# Minibinder substitutions against a Verrucomicrobiaceae DUF2017 family protein

Target, a DUF2017 family protein from Verrucomicrobiaceae: MMVGPTLKGGLRIDAEDFQDWIILRYILADAEPAGLAQRLAGTAGAEAEDWEELVMPDLRETFEGQVGEVGRAIELAAKASAGGPGQVFIEKEDAEAWFGALNQARLALHSRYDFSEDEPDMSGMSNARRAAFFRYQFYTEIQILLLKRVLR

Starting binder: MTEEEERQKRYRNILLAAVANVSNNPDNSALLHVLIKRIGKKLDPSVYDETIDELISLIKDLDEDIKEFLIKAMLKVKKA

Predicted structure:
Amino acid sequence: MMVGPTLKGGLRIDAEDFQDWIILRYILADAEPAGLAQRLAGTAGAEAEDWEELVMPDLRETFEGQVGEVGRAIELAAKASAGGPGQVFIEKEDAEAWFGALNQARLALHSRYDFSEDEPDMSGMSNARRAAFFRYQFYTEIQILLLKRVLR
Amino acid sequence: MTEEEERQKRYRNILLAAVANVSNNPDNSALLHVLIKRIGKKLDPSVYDETIDELISLIKDLDEDIKEFLIKAMLKVKKA
């Protein structure tokens, strides 16, 4: 699977096979938009009650919307490719939603697997943890490209 | 203080607290961006203008690319 810039100032993800579509769909499966909105109440500290009343509904809607937009784009492309070679386009206007959804997926994986800041040798990991770390790195690469090439 | 002025202070305090706690991790750039845009839009322009310098101070230790991305969001909120 490859990711690169487009002439329209966005990104293109080239899926080559069924496994690539599985990885792309994992963005939606890993993300926990409702859980993230709830966990951020702790960042408000003494303002936690005001957070729940004044911010939570809008923030939850925003996170759910980001995942929904990305999910629709992936499923549309997967259907058009019939699960074979195909392309997912991240337009400039959609880049913020993708940036947010990928970040949600990364944060959820970090929460589940407690990845260290200095990631150790892969040889000591379970298969599930190793696969999750691969997805975490993949999401990170796309977020970096979005920040440097599209959202600037 | 009026009810509206108190509500504005509540939003301002929420934004500052959340950004302060979230900015410790440089991988939270997308999260910071959402917080600035969604909560910042709830502030009146005069309250937001008082707040923007504090927000910039809270993100000062982040990488330059991330700071630029977030400052652009702060300025876009101000223009809206």
């Amino acid at each position: 699977m490859m990711v690169g810039p487009t002439l329209k100032g966005g990104l293109r993800i080239d899926a080559e096979d069924f496994q690539d579509w599985i990885i792309l769909r994992y963005i939606l499966a890993d993300a926990e938009p409702a859980g993230l909105a709830q966990r951020l109440a702790g960042t408000a500290g003494a303002e936690a009650e005001d957070w729940e009343e004044l911010v939570m509904p809008d923030l939850r809607e925003t996170f759910e919307g980001q995942v929904g937009e990305v999910g629709r784009a992936i499923e549309l492309a997967a259907k058009a490719s019939a699960g074979g070679p195909g392309q997912v386009f991240i337009e400039k206007e959609d880049a913020e939603a993708w940036f947010g959804a990928l970040n949600q997926a990364r944060l959820a994986l970090h929460s589940r697997y407690d990845f260290s800041e200095d990631e150790p040798d892969m040889s000591g990991m379970s298969n599930a943890r190793r696969a999750a770390f691969f997805r975490y790195q993949f999401y990170t690469e796309i977020q970096i490209l979005l920040l440097k090439r599209v959202l600037r | 203080m009026t009810e509206e002025e108190e509500r504005q202070k509540r939003y301002r305090n929420i934004l500052l607290a959340a950004v302060a706690n979230v900015s410790n991790n440089p991988d939270n750039s997308a999260l910071l961006h959402v917080l600035i845009k969604r909560i910042g839009k709830k502030l009146d322009p005069s309250v937001y203008d008082e707040t923007i310098d504090e927000l910039i101070s809270l993100i000062k230790d982040l990488d330059e690319d991330i700071k630029e991305f977030l400052i652009k969001a702060m300025l876009k909120v101000k223009k809206a």

All structures and outcomes here were computed, and none was measured experimentally.

## Ala30Gly

Ala30Gly, in the binder's second helix, was predicted to be helpful. Alanine had rested against target Phe99 and Asn103, whereas glycine hydrogen-bonded to Asn103 through its backbone. Binder Leu31 also gained a backbone hydrogen bond to Asn103, and binder Asp27 a hydrogen bond to target Tyr136. Removing the methyl group probably let the helix sit closer. This variant became the template.

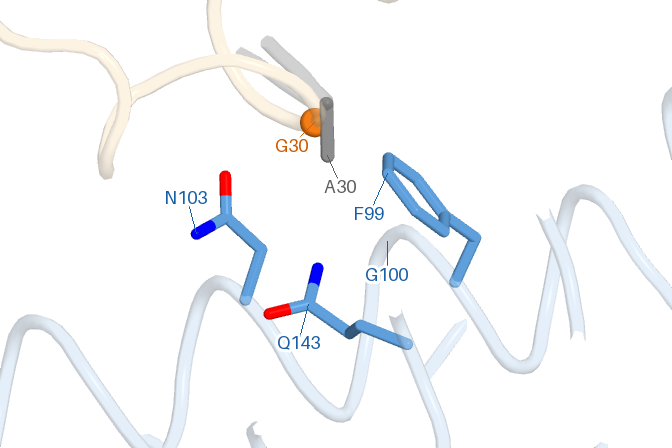
Ala30Gly near target Phe99, Gly100, Asn103 and Gln143, with the old side chain gray, the new one orange and target residues blue. These views use one predicted model apiece and draw its polar contacts as dashes; the description keeps to bonds found in a majority of the models.

## Leu35Met and Arg38Tyr

Together, Leu35Met and Arg38Tyr were expected to reduce affinity. In the second helix, Met35 touched target Trp51 instead of Leu59. Tyr38 kept arginine's contact with target Thr62 but lost Leu59 and the salt bridge to Asp58. Poorer coverage of Leu59 or the lost charge pair may have mattered, and the template was kept.

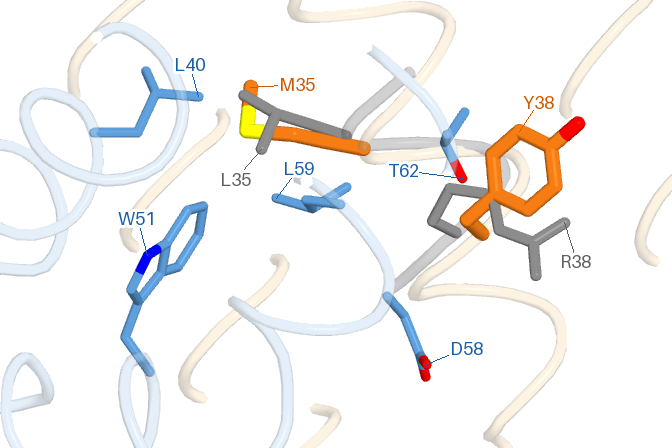
Leu35Met and Arg38Tyr with target Trp51, Asp58, Leu59 and Thr62.

## Asn13Tyr and Ala18Gly

The first-helix pair Asn13Tyr and Ala18Gly was predicted to be harmful and was dropped. Tyr13 lay against target Glu47, as asparagine had, while Gly18 kept little of alanine's contact with target Trp51. Glycine may have left a gap or loosened the helix, though its effect could not be separated from tyrosine's.

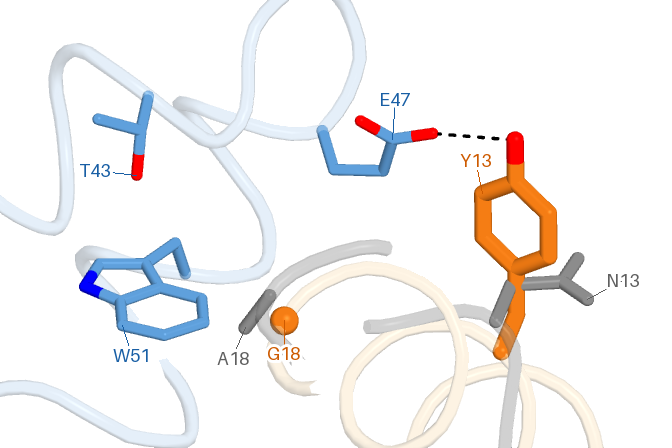
Asn13Tyr and Ala18Gly near target Thr43, Glu47 and Trp51.

## Gly30Ser and Glu68Trp

Combining Gly30Ser with Glu68Trp was expected to reduce affinity sharply, so the template stood. Ser30 restored alanine-like contacts with target Phe99 and Asn103, and the hydrogen bonds gained with glycine disappeared. In the fourth helix, Trp68 only grazed target Arg152, like glutamate before it. Crowding at position 30 was a plausible cause, but tryptophan may have contributed.

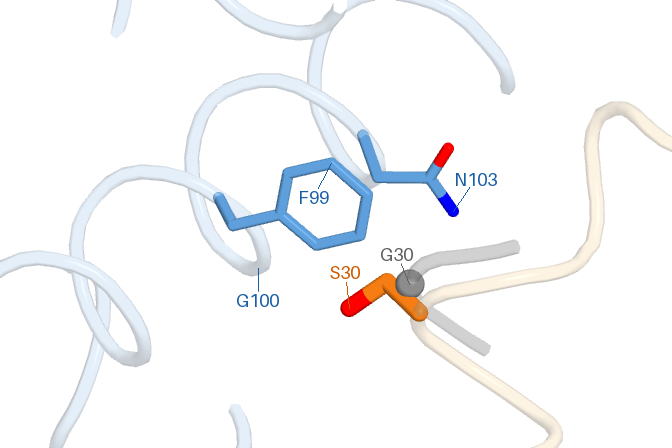
Gly30Ser beside target Phe99, Gly100 and Asn103.

## Tyr11Val and Ile66Phe

Tyr11Val with Ile66Phe was predicted to be harmful and was not retained. In the first helix, the short valine gave up most of tyrosine's contact with target Leu54. In the fourth, Phe66 made fuller contact with target Leu147 than isoleucine had. Either uncovering Leu54 or accommodating the larger ring could have been costly.

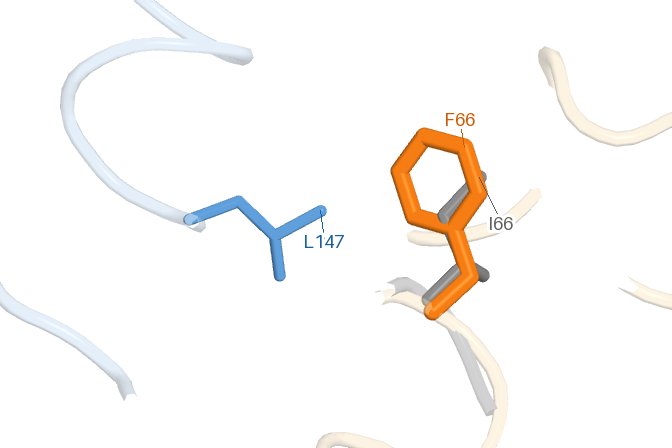
Ile66Phe next to target Leu147.

## Tyr11Phe

On its own, Tyr11Phe was predicted to be harmless. Phenylalanine still lay against target Leu54, suggesting that the ring supplied this hydrophobic contact and the hydroxyl was dispensable. With no clear gain, the template kept tyrosine.

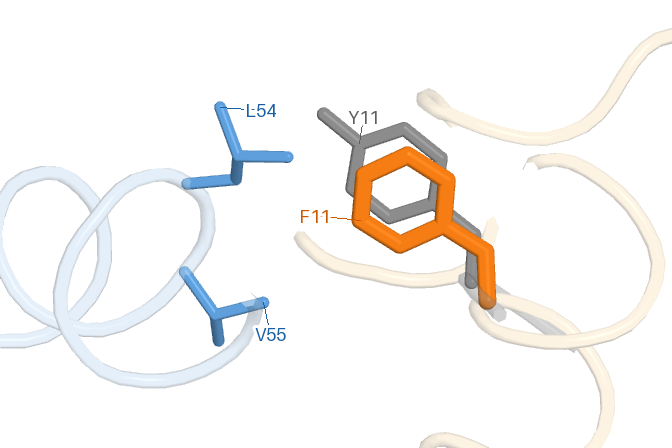
Tyr11Phe with target Leu54 and Val55.

## Lys42Asn and Phe69Leu

A reduction in affinity was expected from Lys42Asn with Phe69Leu, and neither was adopted. Asn42, in the second helix, lost lysine's salt bridge to target Asp58. Leu69, in the fourth, still touched target Phe99, Leu147 and Leu151. However, binder Asp27 and Gly30 lost their backbone hydrogen bonds to target Asn103, hinting that the binder had shifted.

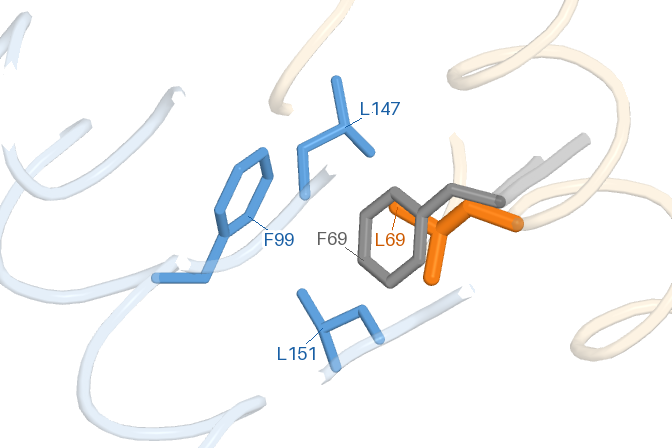
Phe69Leu among target Phe99, Leu147 and Leu151.

## Val22Leu and Glu68Arg

Val22Leu and Glu68Arg together were expected to enhance affinity. In the first helix, leucine settled against target Leu40 and Thr43, which valine had only brushed. Arg68 likewise turned a marginal contact with target Arg152 into a steady one, despite their like charges. Longer reach may have helped at either site, although neither substitution was tried alone. Binder Lys42 lost its salt bridge to target Asp58, so that bridge appeared dispensable. This variant became the template.

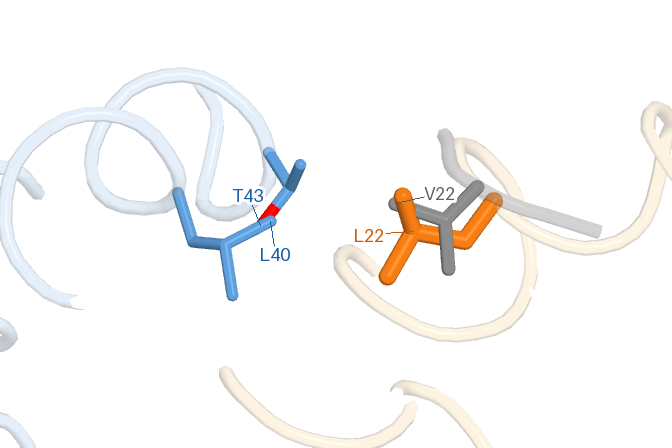
Val22Leu beside target Leu40 and Thr43.

## Arg38Lys

Arg38Lys was predicted to be harmless, leaving the template unchanged. Lysine kept the contact with target Thr62 but made no salt bridge to Asp58. That bridge therefore seemed to add little, and its loss alone was unlikely to explain the earlier Leu35Met and Arg38Tyr result.

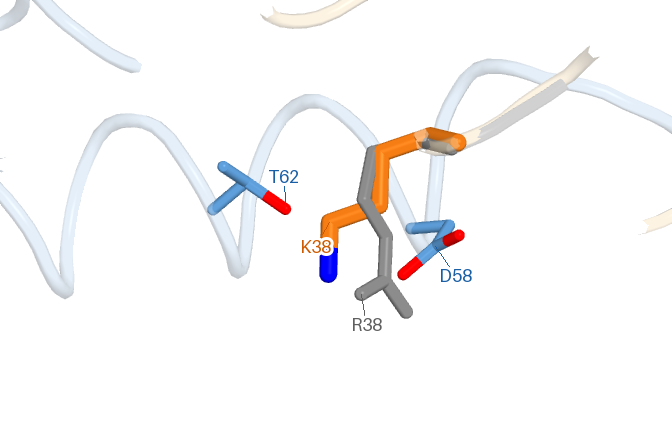
Arg38Lys near target Asp58 and Thr62.

## His33Phe and Lys72Met

Expected affinity was about the same with His33Phe and Lys72Met, and neither was kept. Phe33, in the second helix, leaned on target Glu96 as histidine had. In the fourth helix, Met72 traded lysine's hydrogen bond to the backbone of target Arg152 for nonpolar contacts with Leu151 and Arg152, perhaps an even exchange.

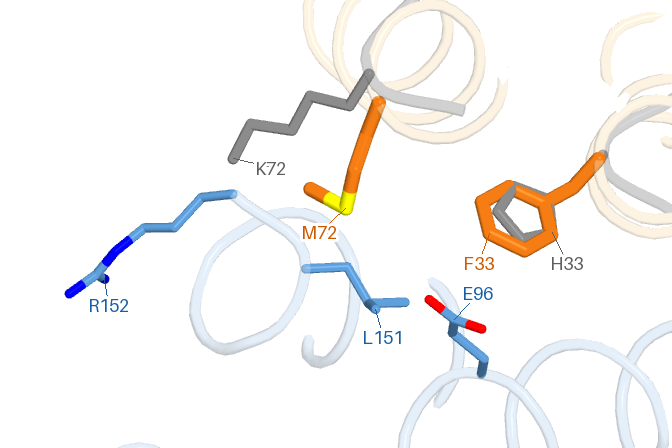
His33Phe and Lys72Met with target Glu96, Leu151 and Arg152.

## Asp49Gly and Ile66Val

Asp49Gly and Ile66Val were jointly predicted to be harmless but were not carried forward. Position 49, in the third helix, had no stable target contact before or after. Val66, like isoleucine, only skimmed target Leu147, so there was probably little to lose.

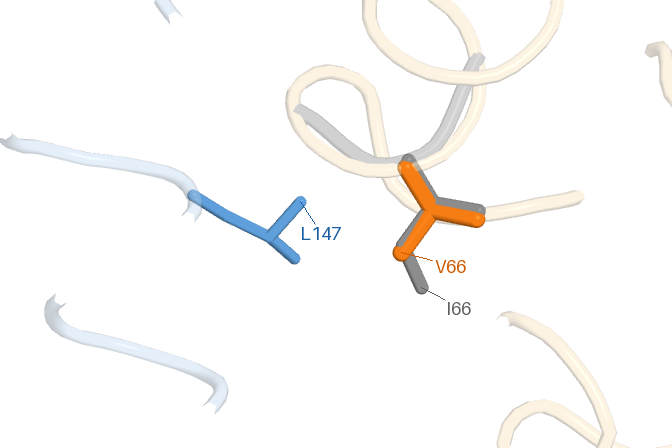
Ile66Val near target Leu147.

## Lys72Met

Alone, Lys72Met left expected affinity essentially unchanged. Methionine lost the hydrogen bond to the backbone of target Arg152 and this time found no lasting contact, while binder Arg68 gained a hydrogen bond to the backbone of target Leu147. Lysine's bond appeared nonessential, though lysine stayed in the template.

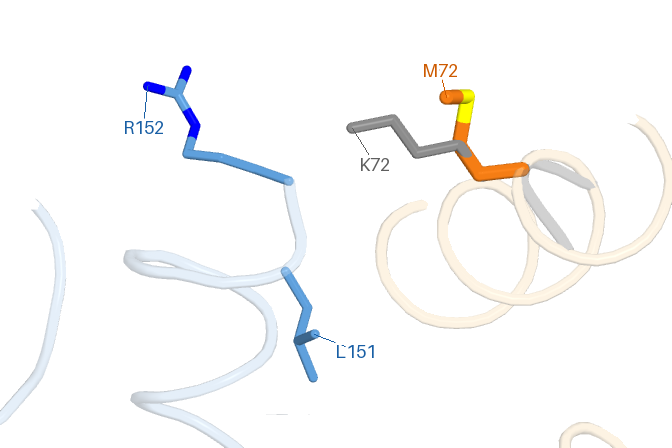
Lys72Met beside target Leu151 and Arg152.

## Lys9Ala

The first-helix substitution Lys9Ala was predicted to be harmless. Neither side chain engaged the target steadily, consistent with a position outside the interface. The template was retained.

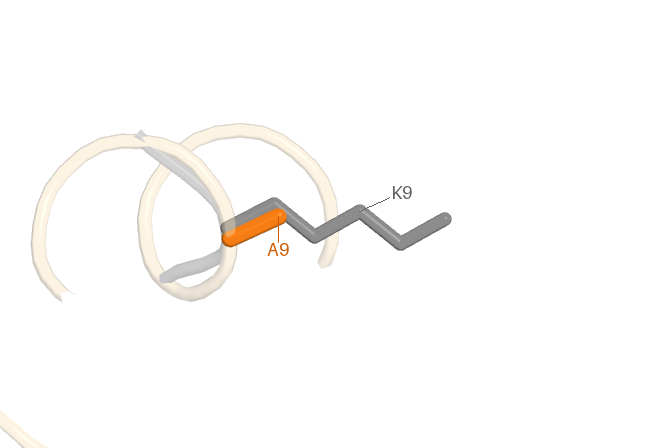
Lys9Ala, with no target residue close enough to be drawn.

## Ala17Arg and Leu35Glu

Ala17Arg with Leu35Glu was predicted to be harmful and was set aside. In the first helix, Arg17 kept alanine's contact with target Ala44 and added a hydrogen bond to its backbone, a contact with Thr43 and a salt bridge to Glu47. Glu35 still touched target Leu59 but lost Trp51. Placing a carboxylate in this hydrophobic patch may have outweighed arginine's new contacts, though the two effects were not separated.

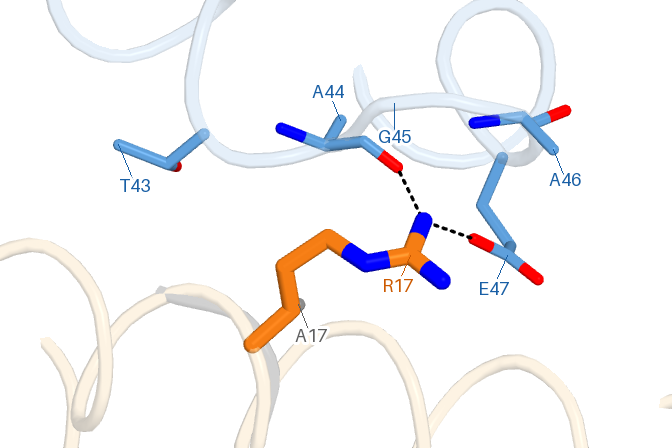
Ala17Arg along target Thr43, Ala44 and Glu47.

## Arg38Lys and Lys72Met

As a pair, Arg38Lys and Lys72Met were predicted to be harmless, just as each had been singly. Lys38 again touched target Thr62 without bridging to Asp58, and Met72 rested on target Arg152 without a hydrogen bond. Even together, these polar interactions seemed expendable. The template did not change.

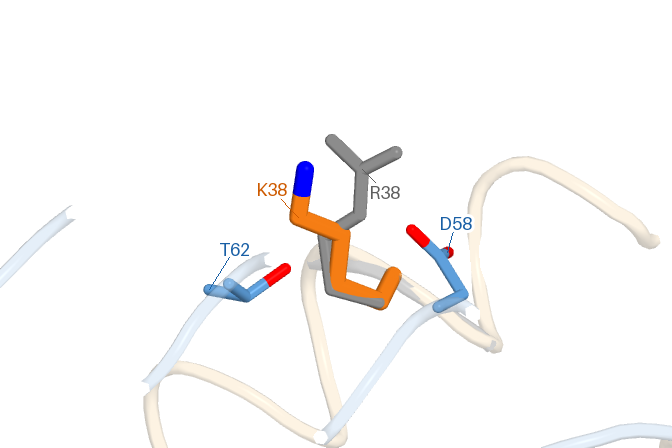
Arg38Lys with target Asp58 and Thr62.

## Leu31Val and Lys72Met

Little change in affinity was expected from Leu31Val with Lys72Met, and the template stayed. Leu31 had reached target Leu36, Leu40, Phe63 and Leu107. Valine kept only Leu40 but gained a backbone hydrogen bond to target Asn103, while Met72 again touched target Arg152. Since Lys72Met alone was neutral, valine appeared tolerated, perhaps because the new bond offset the lost packing.

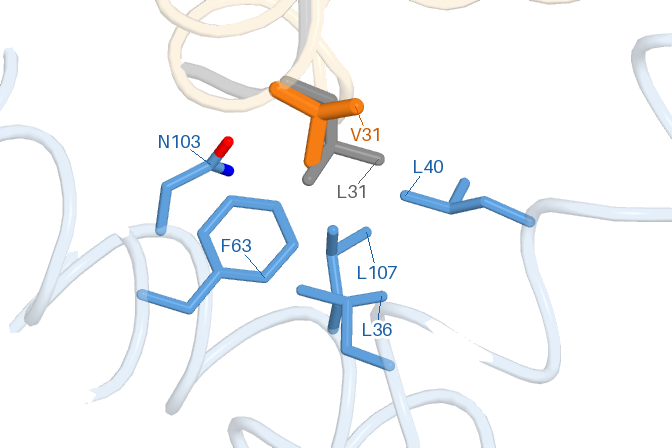
Leu31Val among target Leu36, Leu40, Phe63, Asn103 and Leu107.

## The final design and the target's preferences

The best design carried Val22Leu, Ala30Gly and Glu68Arg. It had a confidently modelled interface and was predicted to be far better than the starting binder.

Final binder: MTEEEERQKRYRNILLAAVANLSNNPDNSGLLHVLIKRIGKKLDPSVYDETIDELISLIKDLDEDIKRFLIKAMLKVKKA

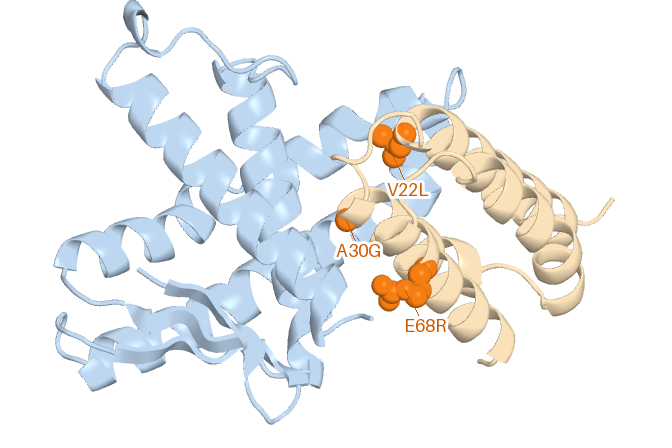
The final complex, with the target pale blue, the binder pale orange and side chains that differ from the start as orange spheres.

The predictions favored glycine at binder position 30, where the backbone approached target Asn103, supported by binder Asp27 bonding to Asn103, Arg106 and Tyr136. They also favored Leu22, against target Leu40 and Thr43, paired with Arg68, against target Arg152.

Hydrophobic side chains carried much of the modelled interface. Binder Ile14, Val34, Leu35 and Ile39 covered the target surface formed by Trp51, Val55, Leu59 and Phe63, and binder Phe69 met target Phe99, Leu147 and Leu151. Position 31 accepted leucine or valine, and position 11 tyrosine or phenylalanine. Positions 9, 33, 49 and 72 tolerated the substitutions tried, and lysine could replace Arg38.

The predictions argued against a side chain at position 30. More tentatively, because these came only in pairs, they disfavored replacing Leu35, especially with a charged residue, and shrinking Tyr11, Ala18 or Phe69.